User: What surface does this nanobody cover on its target, a glyoxalase/bleomycin resistance/extradiol dioxygenase family protein from Desulfobacterales?

Target: MKINSLYPVIGTKNIESSRAFYAEHFDMETTFDSDWYASMKTKGDSGFELAFLDYTHPSVPVAFQVEGKGVLINIEVADVDQVYDRLGNKGVEMVLDIRSEEWGQRHFIIQDPNGILVDVIQNIEASGEYAAQYQ

Starting nanobody: QVQLVEYGGGSVQAGGYLRLSCVASGSSFPPFYMGWYRQAPGKERELVASIINSWLTDYADSVKGRFTISRDNAKNTVYLQMNSLKPEDTAVYYCAAQASPRTSERYWGQGTQVTVSS

Structure prediction before any mutation:
Amino acid sequence: MKINSLYPVIGTKNIESSRAFYAEHFDMETTFDSDWYASMKTKGDSGFELAFLDYTHPSVPVAFQVEGKGVLINIEVADVDQVYDRLGNKGVEMVLDIRSEEWGQRHFIIQDPNGILVDVIQNIEASGEYAAQYQ
Amino acid sequence: QVQLVEYGGGSVQAGGYLRLSCVASGSSFPPFYMGWYRQAPGKERELVASIINSWLTDYADSVKGRFTISRDNAKNTVYLQMNSLKPEDTAVYYCAAQASPRTSERYWGQGTQVTVSS
């Protein structure tokens, strides 16, 4: 089996603010834009995709007309400190302040306009107990 | 390159019906987005109906309940069933497509005339 694409479509009432958040703070390119559906991708060769859907739109089956919940979005970056400083300068509030974890991540957590947690991560060398496990 | 060709235009009396088809060729299918647009003389081109991911359909308020967009992926074709036609539906109808959510490039057909006489 070959998978040609994989991306979430997140149910939200906040289409434009969701699109603007990821465009502004993560430099994502908008590839489709309307008042009830937006599609975006990361720039460069990766092209990872994210989409937003008005979950009350009549084309959505009634049983699935619910807000998108129970997900976190992980964004792995080359230089998390640079992203942290840029977002802090724009007044973005941190849910978890930037820190290094012993298991090998340096990261901070914010919320998007939907209250979805966005974990911004740089992979680093593990330390302490975890360094001993990874040998 | 995606190439789009519209069929099914013509003249009908008010209250009549027509079915437009848009046949796509030249790249992978199904496209991410297919839309029907129309342009009356002296007016801006407007979205009439669209379909995203083969099943998410949307309509302009002026055509809701009268027009239905559908597709047949095996035939690389999208349809616009137009019922209860009105003189104000008179326009050139264009098919548009966006092949994938990874690109914003949009392809257009040459259009087909629909004329509704009162």

Model: It covers strands bearing target T31, F32, Y37 and E49, and loops bearing W36 and H57. Numbering is sequential along each chain, not an antibody scheme. Every structure and binding outcome here is computed, not measured.

User: What does the swap D58H do in CDR2?

Model: The aspartate contacts and hydrogen-bonds to target W36 and H57. Histidine is predicted to strengthen binding and is carried forward. It touches both and keeps the H57 bond, while binder L47 gains contact with W36 and I52 and L56 lose theirs. A ring may suit these aromatic neighbours.

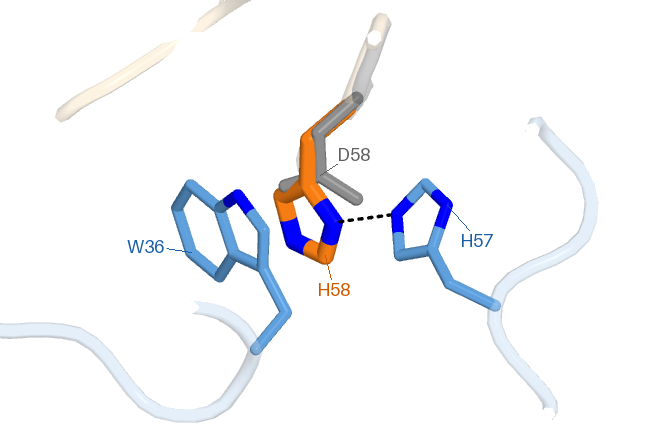
D58H beside target W36 and H57, with the old side chain gray, the new one orange and target residues blue. Dashes in these pictures mark polar contacts in a single prediction; a bond that most other predictions lack is treated as absent in the text.

User: And S104P in CDR3?

Model: The serine rests against target T31. Predicted binding is about the same, so serine stays. Proline keeps that contact, suggesting the hydroxyl is dispensable.

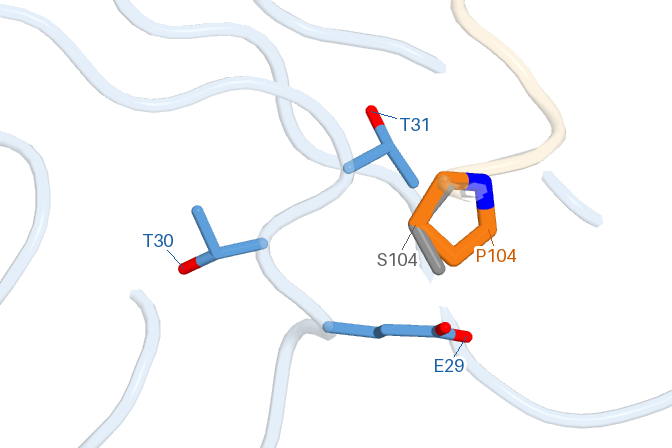
S104P beside target E29, T30 and T31.

User: What about P101S, nearby?

Model: The proline touches target Y7, and its backbone hydrogen-bonds to T31. This variant is more likely to bind, by the model, and becomes the best design so far. Serine retains the backbone bond and adds a hydrogen bond to target E49, which plausibly explains the gain.

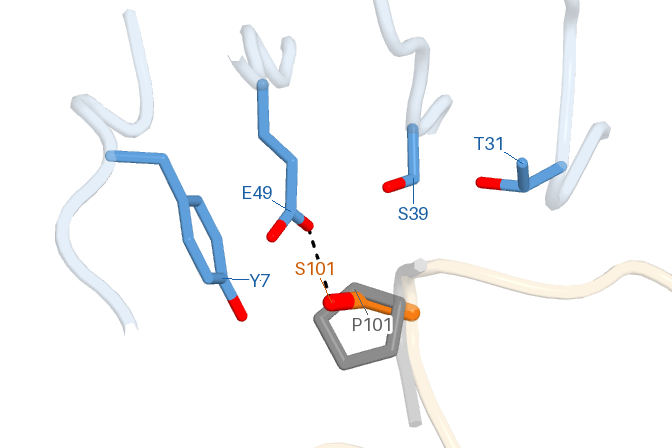
P101S with target Y7, T31, S39 and E49.

User: How does I52M fare in CDR2?

Model: The isoleucine lies against target F32 and Y37. Predicted binding hardly moves, and the swap is set aside. Methionine covers the same rings, apparently equally well.

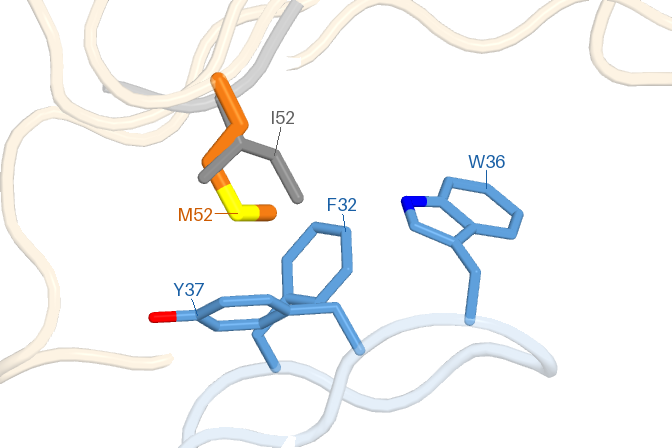
I52M with target F32, W36 and Y37.

User: And F32T in the binder's CDR1?

Model: This phenylalanine meets the target's own F32 and Y37. Threonine is predicted to weaken binding. It makes no steady contact, probably lacking the reach, and new contacts from binder Y33 to target Y37 and S39 do not compensate.

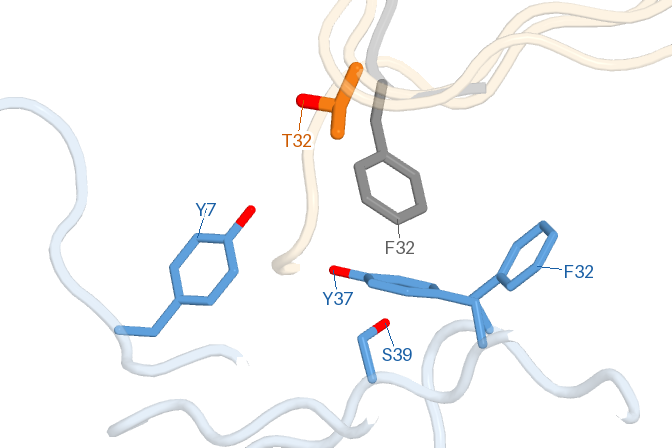
Binder F32T with target Y7, F32, Y37 and S39.

User: What does R106I do?

Model: This CDR3 arginine only grazes target F32. The complex is predicted to be about as stable, and arginine stays. Isoleucine finds no lasting contact, so the position seems peripheral.

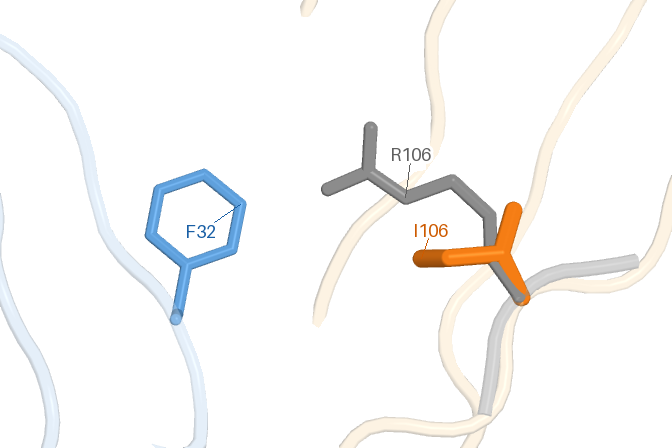
R106I near target F32.

User: What about F32R, I52F and R102P together?

Model: Binder F32 and I52 share target F32 and Y37. In CDR3, R102 forms a salt bridge with target E49 and hydrogen bonds with K41 and G47. The variant is far less likely to bind, by the model. No reliable pose emerges, so contacts cannot apportion the blame.

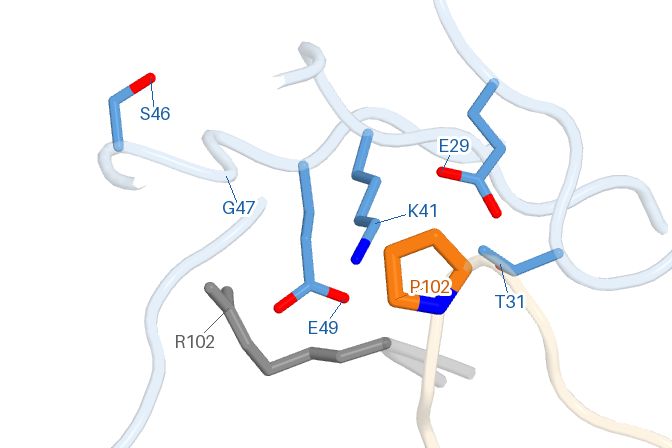
R102P, laid onto the earlier design's pose, near target K41, G47 and E49.

User: And S50T, L56S and S101G?

Model: In CDR2, S50 brushes target W36, while L56 nestles among target W36, Y37, L53 and H57. Binder S101 bonds to target T31 and E49. Together the swaps are predicted to destabilize the complex greatly, leaving its arrangement uncertain. Losing leucine's hydrophobic bulk may matter, but no swap is isolated.

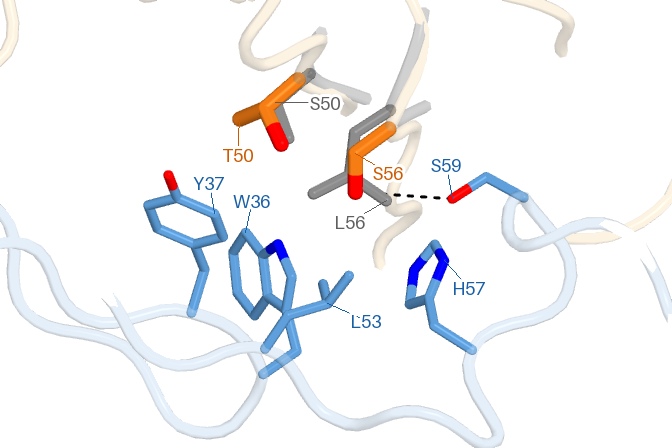
L56S and S50T with target W36, Y37, L53 and H57.

User: What does F32R do alone?

Model: It removes the ring lying against target F32 and Y37, and is predicted to weaken binding sharply. Arginine instead reaches target S5, Y7 and E49, while binder S101 loses its bond to target T31. Even a new salt bridge with E49 apparently cannot replace the aromatic packing.

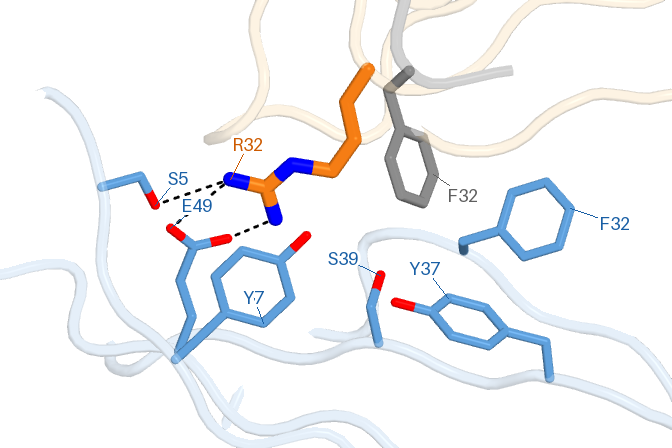
Binder F32R with target S5, Y7, F32, Y37 and E49.

User: How about H58I?

Model: The histidine touches target W36 and H57, hydrogen-bonding to the latter. Isoleucine is predicted to destabilize the complex. It touches both but cannot make that bond, and binder T57 loses its bonds to target S59. These polar losses are the likely cost.

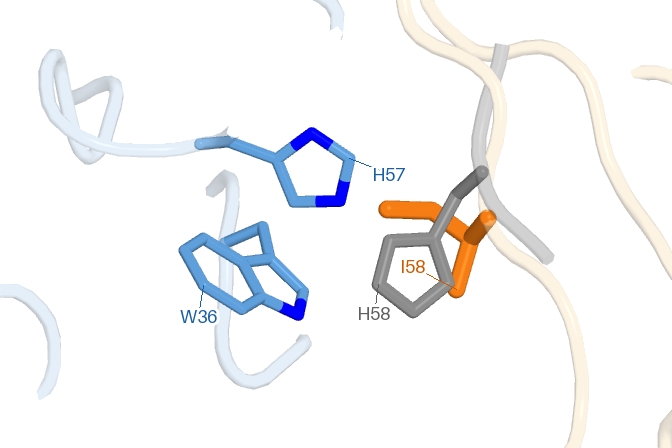
H58I beside target W36 and H57.

User: And F32G, N53S and R102I?

Model: Binder F32 contacts target F32 and Y37, N53 in CDR2 hydrogen-bonds to target Y7, and R102 engages target K41, G47 and E49. By the model, binding becomes far less likely, with no dependable pose. Removing both the ring and the salt bridge may be responsible, though the effects cannot be separated.

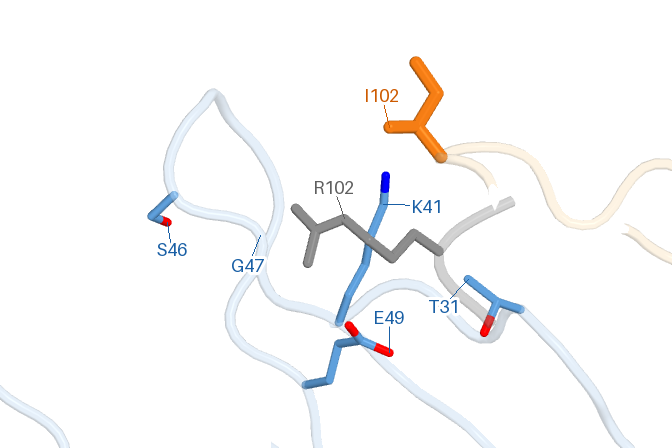
R102I, laid onto the earlier design's pose, near target K41, G47 and E49.

User: What about I52M, N53L and T57R, all in CDR2?

Model: The isoleucine touches target F32 and Y37, the asparagine bonds to target Y7, and the threonine bonds to target S59 through backbone and side chain. The combination is predicted to stabilize the complex, and all three swaps are kept. M52 holds the same contacts, binder L53 now meets target Y37 as L56 leaves it, and R57 keeps only the backbone bond. Since I52M alone changes little, leucine's new packing may help, but its share is unproven.

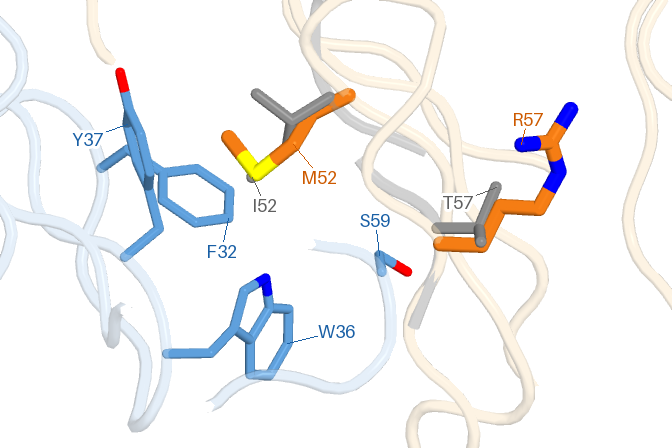
I52M and T57R with target F32, W36, Y37 and S59.

User: And W55L, T103N and R106F?

Model: W55 in CDR2 lies against target S59 and V60, while T103 and R106 in CDR3 skim target T31 and F32, respectively. This variant is less likely to bind than the best design so far, by the model. Leucine scarcely reaches S59, the other two make no steady contact, and binder L56 loses target W36. Losing tryptophan's broad surface is one plausible cause.

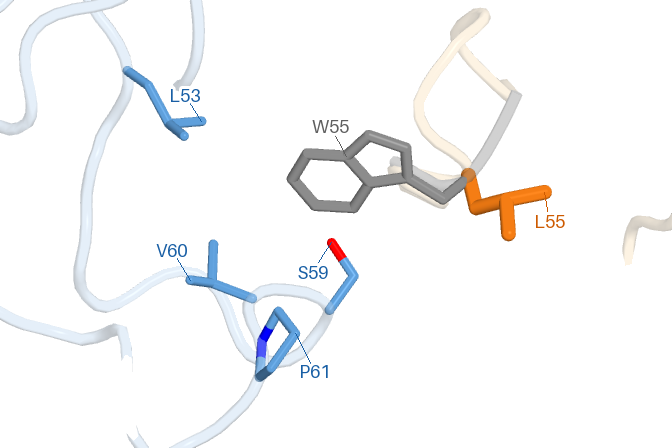
W55L with target L53, S59, V60 and P61.

User: What does S104P do in this background?

Model: The serine still touches target T31. Predicted binding is again essentially unchanged, with proline making the same contact, so serine remains.

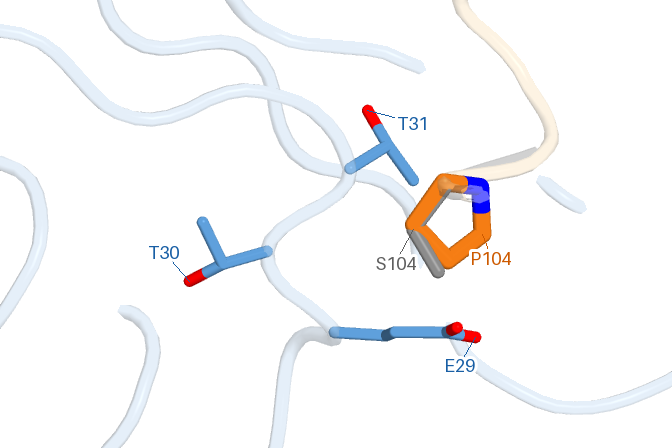
S104P near target E29, T30 and T31.

User: And M52V?

Model: The methionine spans target F32 and Y37. Valine is predicted to weaken binding. It touches both too, so the contacts don't explain the drop. Perhaps it fills the space less fully than isoleucine or methionine.

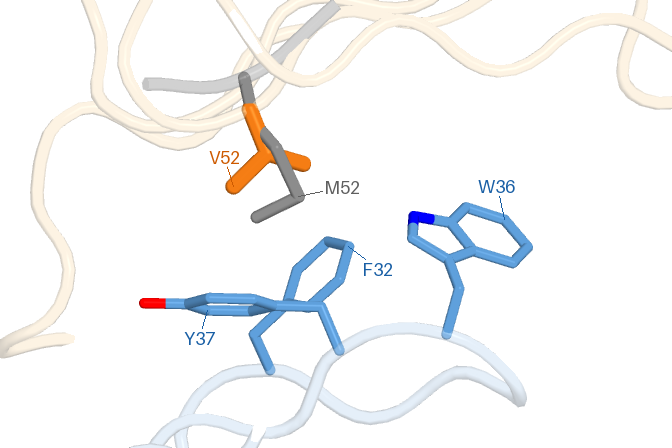
M52V with target F32, W36 and Y37.

User: How does F32S fare?

Model: The binder's ring still rests on target F32 and Y37. Serine is predicted to destabilize the complex severely. Like threonine, it holds no steady contact, probably being too small and polar for this patch.

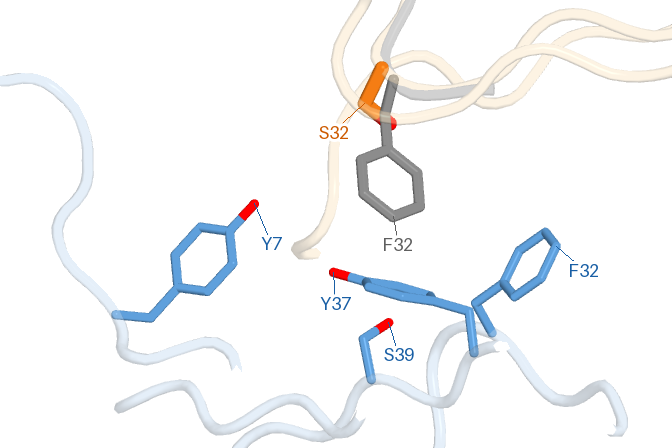
Binder F32S with target Y7, F32, Y37 and S39.

User: What about H58M?

Model: The histidine leans on target W36 and hydrogen-bonds to H57. Methionine is predicted to weaken binding greatly. It contacts both without the hydrogen bond, as isoleucine does, suggesting that packing alone is insufficient here.

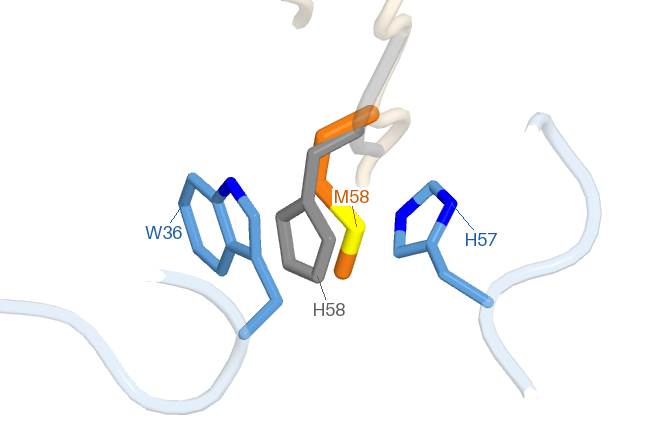
H58M beside target W36 and H57.

User: Which design is best overall?

Model: The one carrying I52M, N53L, T57R, D58H and P101S. By the model it is far more likely to bind than the starting nanobody, though confidence in its interface is moderate.

Final nanobody: QVQLVEYGGGSVQAGGYLRLSCVASGSSFPPFYMGWYRQAPGKERELVASIMLSWLRHYADSVKGRFTISRDNAKNTVYLQMNSLKPEDTAVYYCAAQASSRTSERYWGQGTQVTVSS

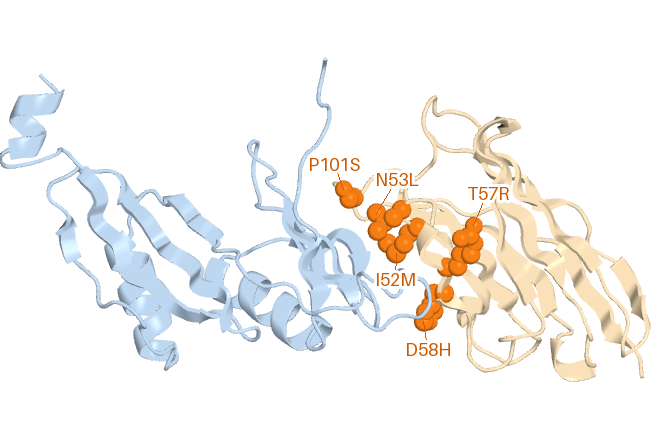
The whole final complex, with the target pale blue, the binder pale orange and side chains that differ from the start as orange spheres.

User: So what does this target want from a binder?

Model: The predictions favor hydrophobic cover for target F32 and Y37, with phenylalanine at binder position 32 and isoleucine or methionine at 52. Binder L53, W55 and L56 extend the packing, although their support comes only from combined swaps.

They also favor specific polar partners: histidine at 58 for target W36 and H57, and serine at 101 for target E49. Binder R102 adds a salt bridge to E49, but is never varied alone. Binder position 104 tolerates proline, and 106 isoleucine. The swaps to avoid, by the model, put small or positively charged residues at 32, valine at 52, or purely hydrophobic side chains at 58.